Side-chain changes at the interface of a nanobody with a KTSC domain

The nanobody covers a largely hydrophobic patch on the KTSC domain-containing protein of Solirubrobacter, formed by several strands and bordered by loops and a helix. Both the complexes and the effects of each change on binding are computed, not measured. Residues are numbered sequentially along each chain, without an antibody numbering scheme.

The target sequence is: MTTSTHELAHRANDGISVTMSWDAVTDRVTVAVTDSKTDDAFEVVVAPGERAMDVFHHPYAYRAVREDRSGARLVQTT

The starting nanobody is: QVQLVESGGGLVQAGGSLRLSCAASGSTAGITTEGWYRQAPGKQRELVAAIIRGEVIYYADSVKGRFTLSRDNAKNTVYLQMNSLKPEDTAVYYCNVGPILDYWGQGTQVTVSS

Computed backbone of the complex, before any changes:
């Protein structure tokens, strides 16, 4: 079985680890963040039109962008 | 639909060089990820190098410093420059293009003799 996920970049500082990975089967790039001090963890999928290195360097900002987009999608008529 | 044409393989002595080409034609708009894979007899296909989303270049550890991936945007062609070739680089080399990665070339044989 061929490994489909490849690490593109990694950085860690002060208990926060950021890893960018590429899935060669789906062409999906993800940035995974873990914070060992708080046990927080999340992933951001790099969207079309976004620069992968920008997401890698600013994962918390892109986490917030994702939450805003998902929350702004529907307006009720009443 | 995308058509892929691979070329540049052949027989070379260890320490030699080859340049592989992958020319894409057809519905090539939106192709931003291009990669080379290789498969030796009895082994699984492995990723060698890729340009990911037009931005990040990946190389397998076994080829870092010896292989260079580059792209000619005007020709929709990706090149794999292979230097300091070793017998263990002997394989059929395949190119693949994204974002749909279902498009594969026919493969080109690279044989490195000791």
């Amino acid at each position: 079985m061929t490994t489909s996920t490849h690490e593109l970049a990694h950085r860690a500082n002060d208990g926060i680890s950021v890893t960018m990975s590429w899935d060669a089967v789906t062409d999906r790039v993800t940035v995974a963040v873990t914070d060992s001090k708080t046990d927080d963890a999340f992933e951001v999928v790099v969207a079309p039109g976004e620069r992968a290195m920008d997401v890698f360097h600013h994962p918390y900002a892109y986490r917030a962008v994702r939450e805003d987009r998902s929350g702004a999608r529907l307006v009720q008529t009443t | 639909q995308v058509q892929l044409v691979e070329s540049g393989g052949g027989l070379v002595q260890a320490g030699g060089s080859l340049r592989l080409s992958c020319a894409a034609s057809g519905s090539t708009a939106g192709i931003t990820t291009e990669g080379w894979y290789r498969q030796a007899p009895g082994k699984q296909r492995e990723l060698v190098a890729a340009i990911i989303r037009g931005e990040v270049i990946y190389y397998a550890d076994s080829v870092k410093g010896r292989f260079t991936l580059s792209r000619d945007n005007a020709k929709n062609t990706v090149y794999l420059q292979m230097n300091s070739l070793k017998p263990e680089d002997t394989a059929v080399y395949y190119c693949n293009v994204g974002p749909i990665l279902d498009y594969w070339g026919q493969g080109t044989q690279v044989t490195v003799s000791s």

The target's strands present H6, L8, M20, W22, D27 and V29, its helix supplies A52 and M53, and its loops include A24 to T26 and V46 to R51. Each nanobody mutant is made from, and compared with, the best design so far, called the baseline.

L101K replaces a CDR3 leucine that rests against target A24 and V25. The mutant ranks far lower and is discarded. It cannot be placed reliably on the target, so its contacts are unknown, but a charged lysine plausibly suits this nonpolar loop surface poorly.

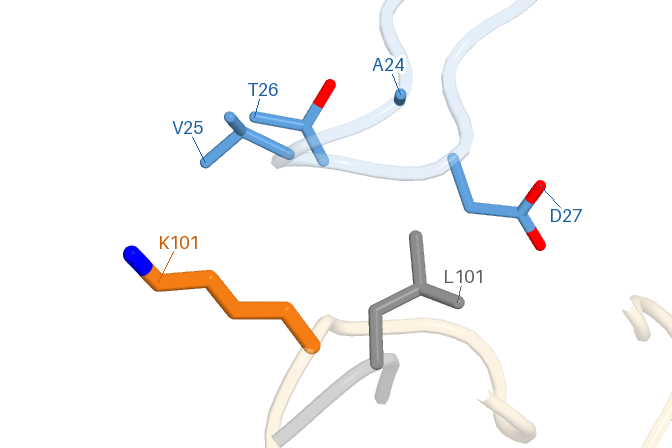
L101K is overlaid on the baseline pose, with the old side chain gray, the new one orange and target A24, V25, T26 and D27 blue. Throughout, dashed lines are the polar contacts of just the one model drawn; the discussion ignores those that don't recur across predictions.

E34Q+V56L alters a CDR1 glutamate with no lasting target contact and a CDR2 valine touching target L8, M20 and M53. Predicted affinity rises, and the mutant becomes the baseline. L56 keeps those partners and also reaches target V29 and A52, while Q34 remains uninvolved. The longer leucine probably fills the space between strands and helix better, although a contribution from Q34 cannot be excluded.

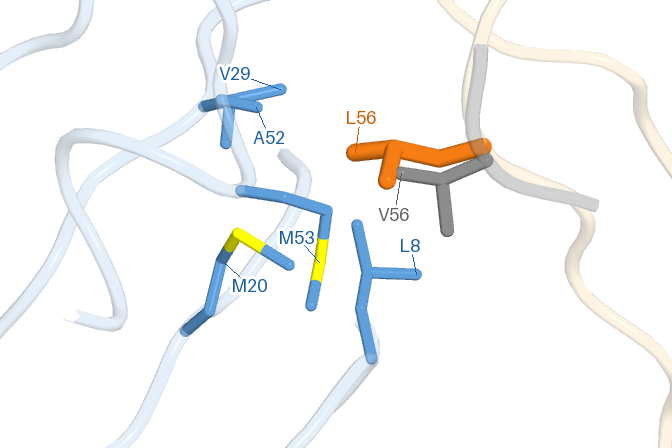
V56L is shown among target L8, M20, V29, A52 and M53.

I52V+Y58L shortens two CDR2 residues: I52 lies against target L8 and W22, while Y58 touches target H6 and L8 and hydrogen-bonds to H6. The pair scores far below the baseline and is dropped. No reliable binding arrangement emerges, perhaps because the smaller side chains cover the strands too thinly.

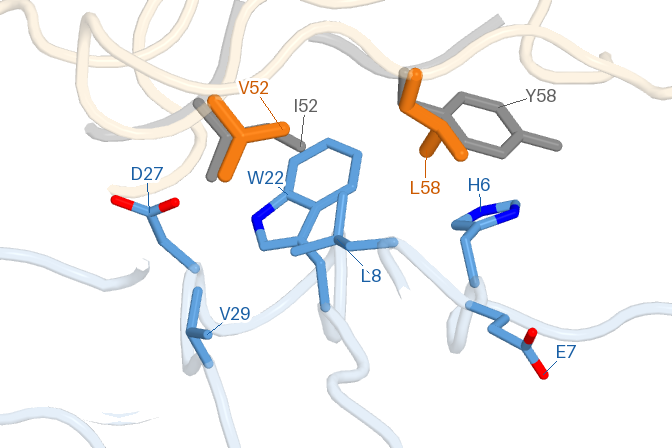
I52V+Y58L appears with target H6, L8, W22, D27 and V29.

A50M enlarges a CDR2 alanine that sits against target W22. The change is predicted to be severely damaging and is not kept. M50 still touches W22, but binder T33 loses its packing and hydrogen bond with target D27, which bonds to binder T32 instead. The extra bulk seems to displace the neighbouring CDR1.

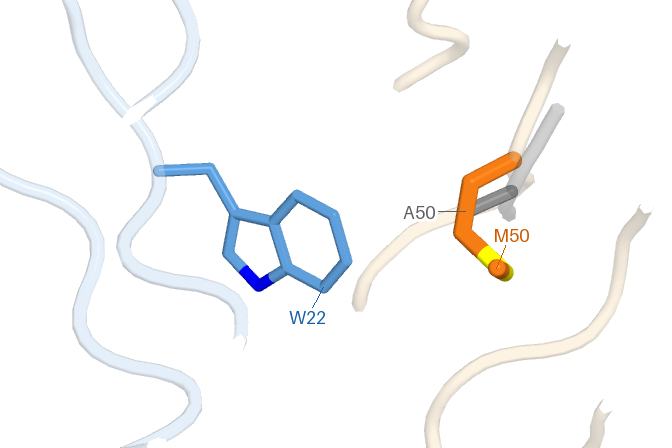
A50M is shown beside target W22.

G98I adds a side chain to a CDR3 glycine that only grazes target D27. This mutant ranks higher and is carried forward. I98 lies against target W22 and D27, binder Y58 reaches W22, binder P99 meets target T26, and binder E55 forms a salt bridge with target R51. Covering more of the tryptophan plausibly outweighs the contacts lost between binder T33, L47 and L56 and target W22, H6 and V29, respectively.

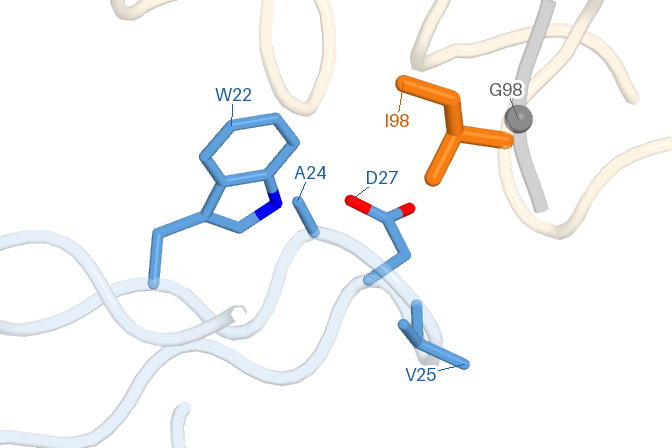
G98I appears with target W22, A24, V25 and D27.

I52M+L56M replaces the isoleucine on target L8 and W22 and the leucine on target L8, M20, A52 and M53. Predicted affinity falls sharply, so the baseline stands. The mutant has no dependable placement. Flexible methionines may fit less snugly than branched side chains, though either change could be responsible.

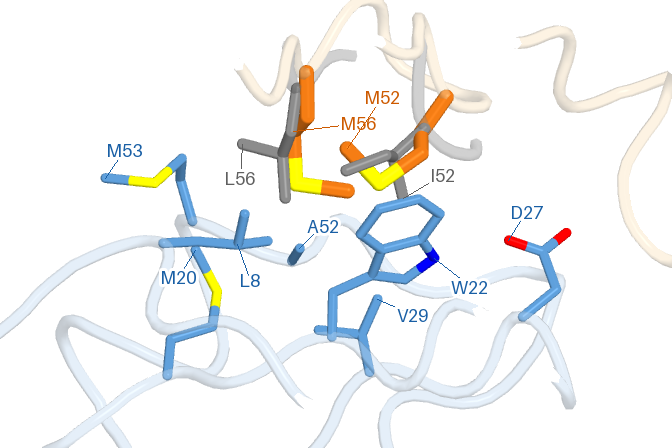
I52M+L56M is shown with target L8, M20, W22, A52 and M53.

E55Y+L56W puts aromatic rings in place of that leucine and of E55, which packs against target R51 and A52, forms the R51 salt bridge and hydrogen-bonds to the backbone of target A52 and M53. The mutant ranks far lower and is set aside. W56 retains the leucine's partners, but Y55 merely brushes M53. Binder R53 also trades its bonds to the backbone of target A47 and E50 for bonds to target D27. Loss of the glutamate's polar anchoring is a likely cause, and the tryptophan's bulk may add to it.

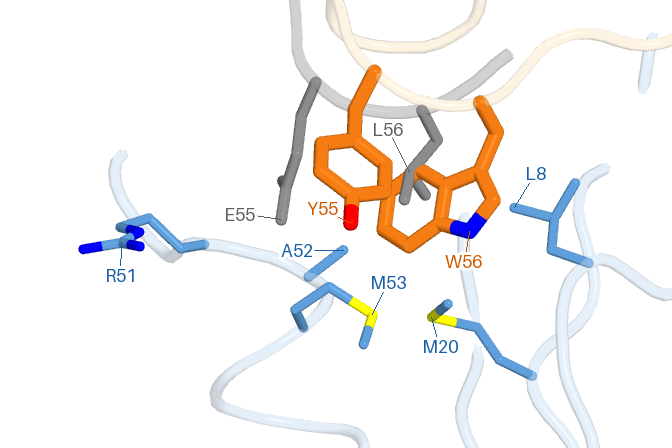
E55Y+L56W appears with target L8, M20, R51, A52 and M53.

T32S+G54Q changes a CDR1 threonine that skims target D27 and a CDR2 glycine with no persistent partner. The combination is predicted to be advantageous and becomes the baseline. S32 still only skims D27 and Q54 gains no steady partner, so the contacts do not explain the gain.

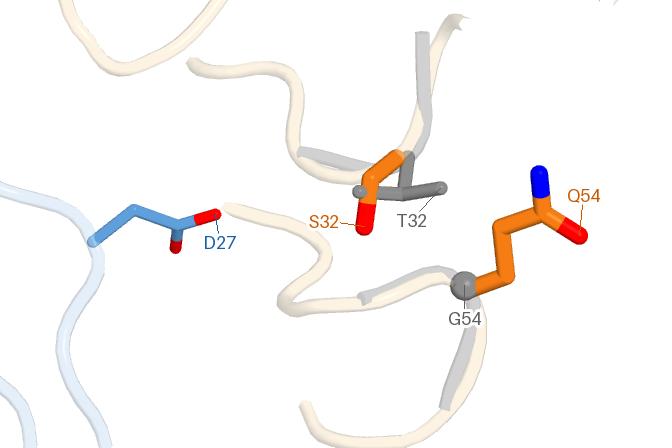
T32S+G54Q is shown with target D27.

R53Y+E55K replaces an arginine that touches target V29 and bonds to the backbone of target A47 and E50, together with the glutamate engaging target R51, A52 and M53. It is predicted to impair binding greatly and is rejected. Y53 bonds to the backbone of target D27 and V29 and touches both, as well as V46, whereas K55 disengages. Lysine cannot accept hydrogen bonds as glutamate does and may be repelled by R51.

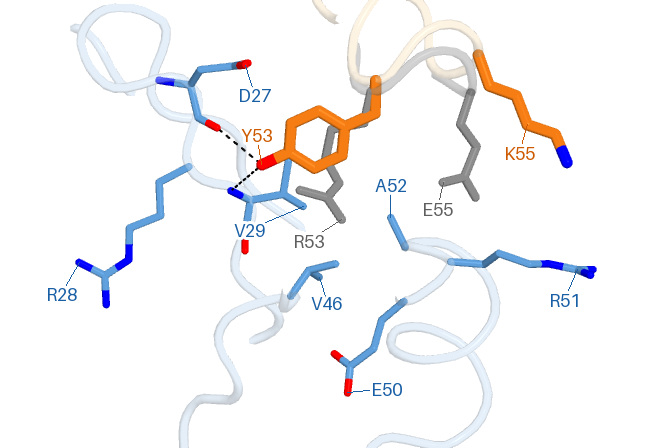
R53Y+E55K appears with target D27, V29, V46, E50, R51 and A52.

S32R+I98F enlarges the serine near target D27 and the isoleucine on target W22 and D27. The mutant scores below the baseline and is not retained. F98 keeps both partners and adds target A24, binder T33 and L47 regain target W22 and H6, and R32 finds no steady partner. These added contacts leave the decline unexplained.

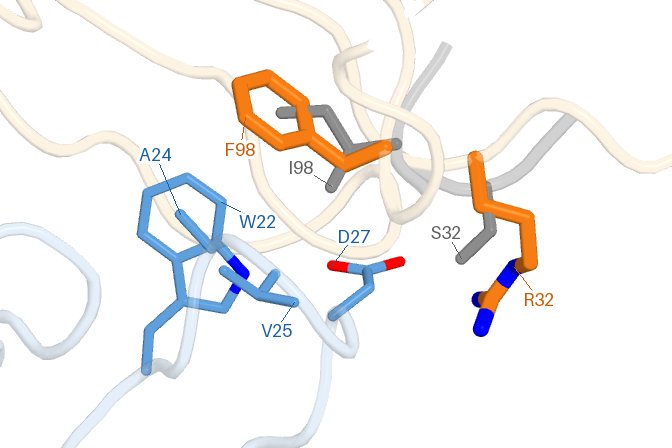
S32R+I98F is shown with target W22, A24, V25 and D27.

R53T shortens the arginine that spans target V29 and the backbone of A47 and E50. Predicted affinity falls steeply, and arginine stays. T53 has no lasting contact, and binder E55 loses its hold on target R51 and A52 while settling against M53. The arginine's reach appears both to secure the target loop and to help position the glutamate.

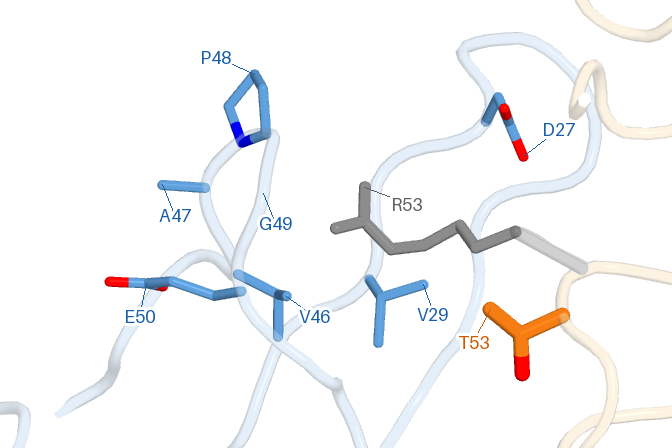
R53T appears with target D27, V29 and V46 to E50.

I52T+Y58R introduces polar residues where isoleucine meets target L8 and W22 and tyrosine now meets target H6 and W22. The mutant ranks far below the baseline and is discarded. No trustworthy complex is obtained. Threonine probably offers too little nonpolar surface, and burying arginine here may be costly.

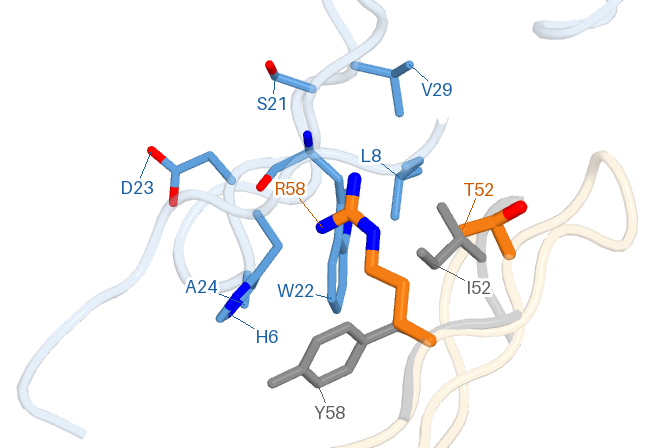
I52T+Y58R is overlaid on the baseline pose beside target H6, L8, W22 and V29.

I52V+P99A trims the same isoleucine and a CDR3 proline resting on target T26 and D27. It is predicted to impair binding, and neither change is kept. V52 still touches target L8 and W22, but A99 loses contact, binder Y58 and I98 leave W22, and the CDR1 contacts rearrange. Losing the proline's packing and rigidity may loosen CDR3, although the valine's share is not isolated.

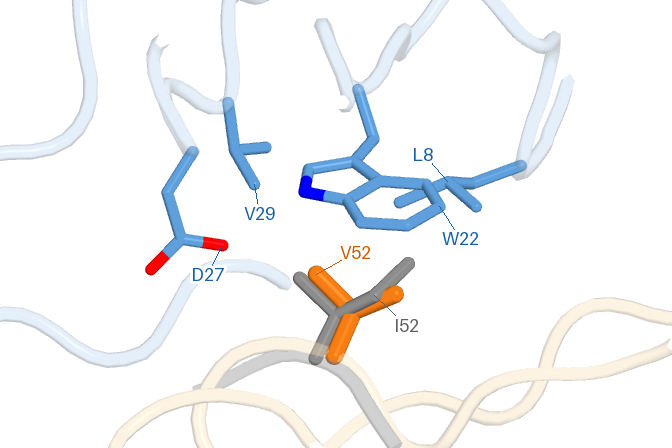
I52V is shown with target L8, W22, D27 and V29.

I98G restores the original glycine in place of the isoleucine on target W22 and D27. Predicted affinity falls, so isoleucine remains. G98 scarcely reaches D27, and new contacts of binder P99 with target A24 and V25 apparently do not compensate. This supports a direct role for the isoleucine side chain.

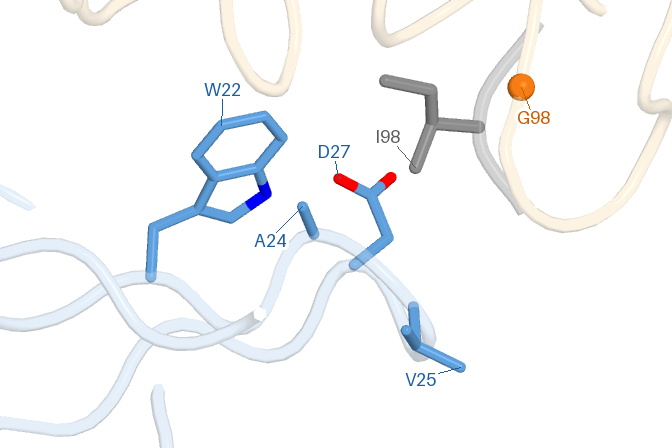
I98G appears with target W22, A24, V25 and D27.

R53Y+I98N changes that isoleucine along with the arginine on target V29, A47 and E50. The mutant ranks lower and is dropped. Y53 again engages target D27, V29 and V46, while N98 bonds to the backbone of target A24 and touches D27 but not W22. The decline is milder than with R53T, suggesting that tyrosine's alternative contacts partly replace those of arginine.

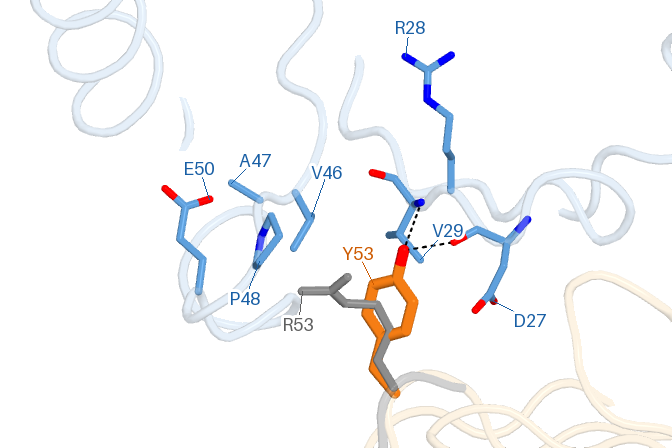
R53Y is shown with target D27, V29, V46, A47 and E50.

I98N alone replaces the isoleucine on target W22 and D27. It scores below the baseline, which is retained. N98 again touches D27 and bonds to the target A24 backbone, but it misses W22, and binder P99 leaves target T26. The hydrogen bond seems not to repay the lost hydrophobic packing.

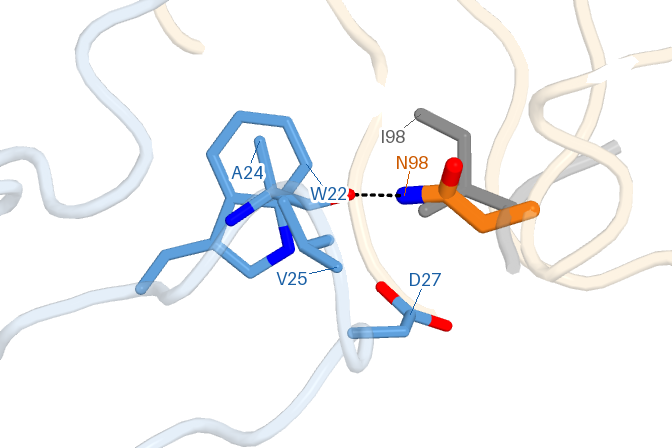
I98N appears with target W22, A24, V25 and D27.

The best design overall is T32S+E34Q+G54Q+V56L+G98I, which ranks far higher than the starting nanobody and has a confidently predicted interface.

Its sequence is: QVQLVESGGGLVQAGGSLRLSCAASGSTAGISTQGWYRQAPGKQRELVAAIIRQELIYYADSVKGRFTLSRDNAKNTVYLQMNSLKPEDTAVYYCNVIPILDYWGQGTQVTVSS

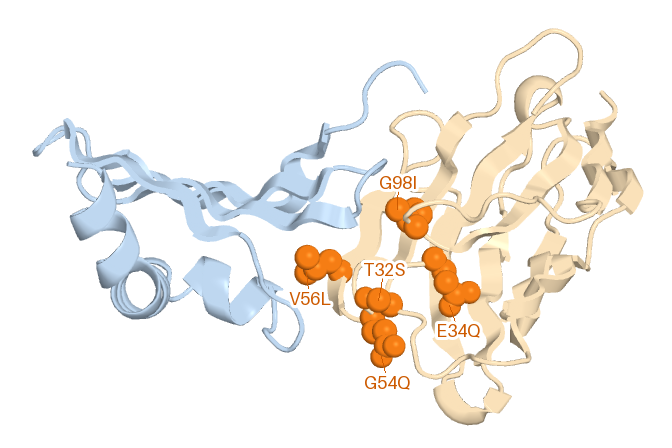
The final complex shows the target in pale blue, the binder in pale orange and the side chains that differ from the start as orange spheres.

The predictions favor a binder that covers target L8 and W22 with closely fitted, largely nonpolar side chains: leucine at 47, a small alanine at 50, isoleucines at 52 and 98, and tyrosine at 58, with leucine at 56 extending towards the helix. Around this centre they favor binder T33 bonded to target D27, P99 against target T26 and D27, a long hydrogen-bond donor at 53 and an acidic acceptor at 55, the last two engaging the target backbone. Binder S32, Q34 and Q54 accompany gains without a clear contact role. The predictions argue against bulk at 50, a short side chain at 53, glycine or asparagine at 98 and lysine at 101. On the weaker evidence of paired changes, they also discourage replacing I52, E55, L56, Y58 or P99.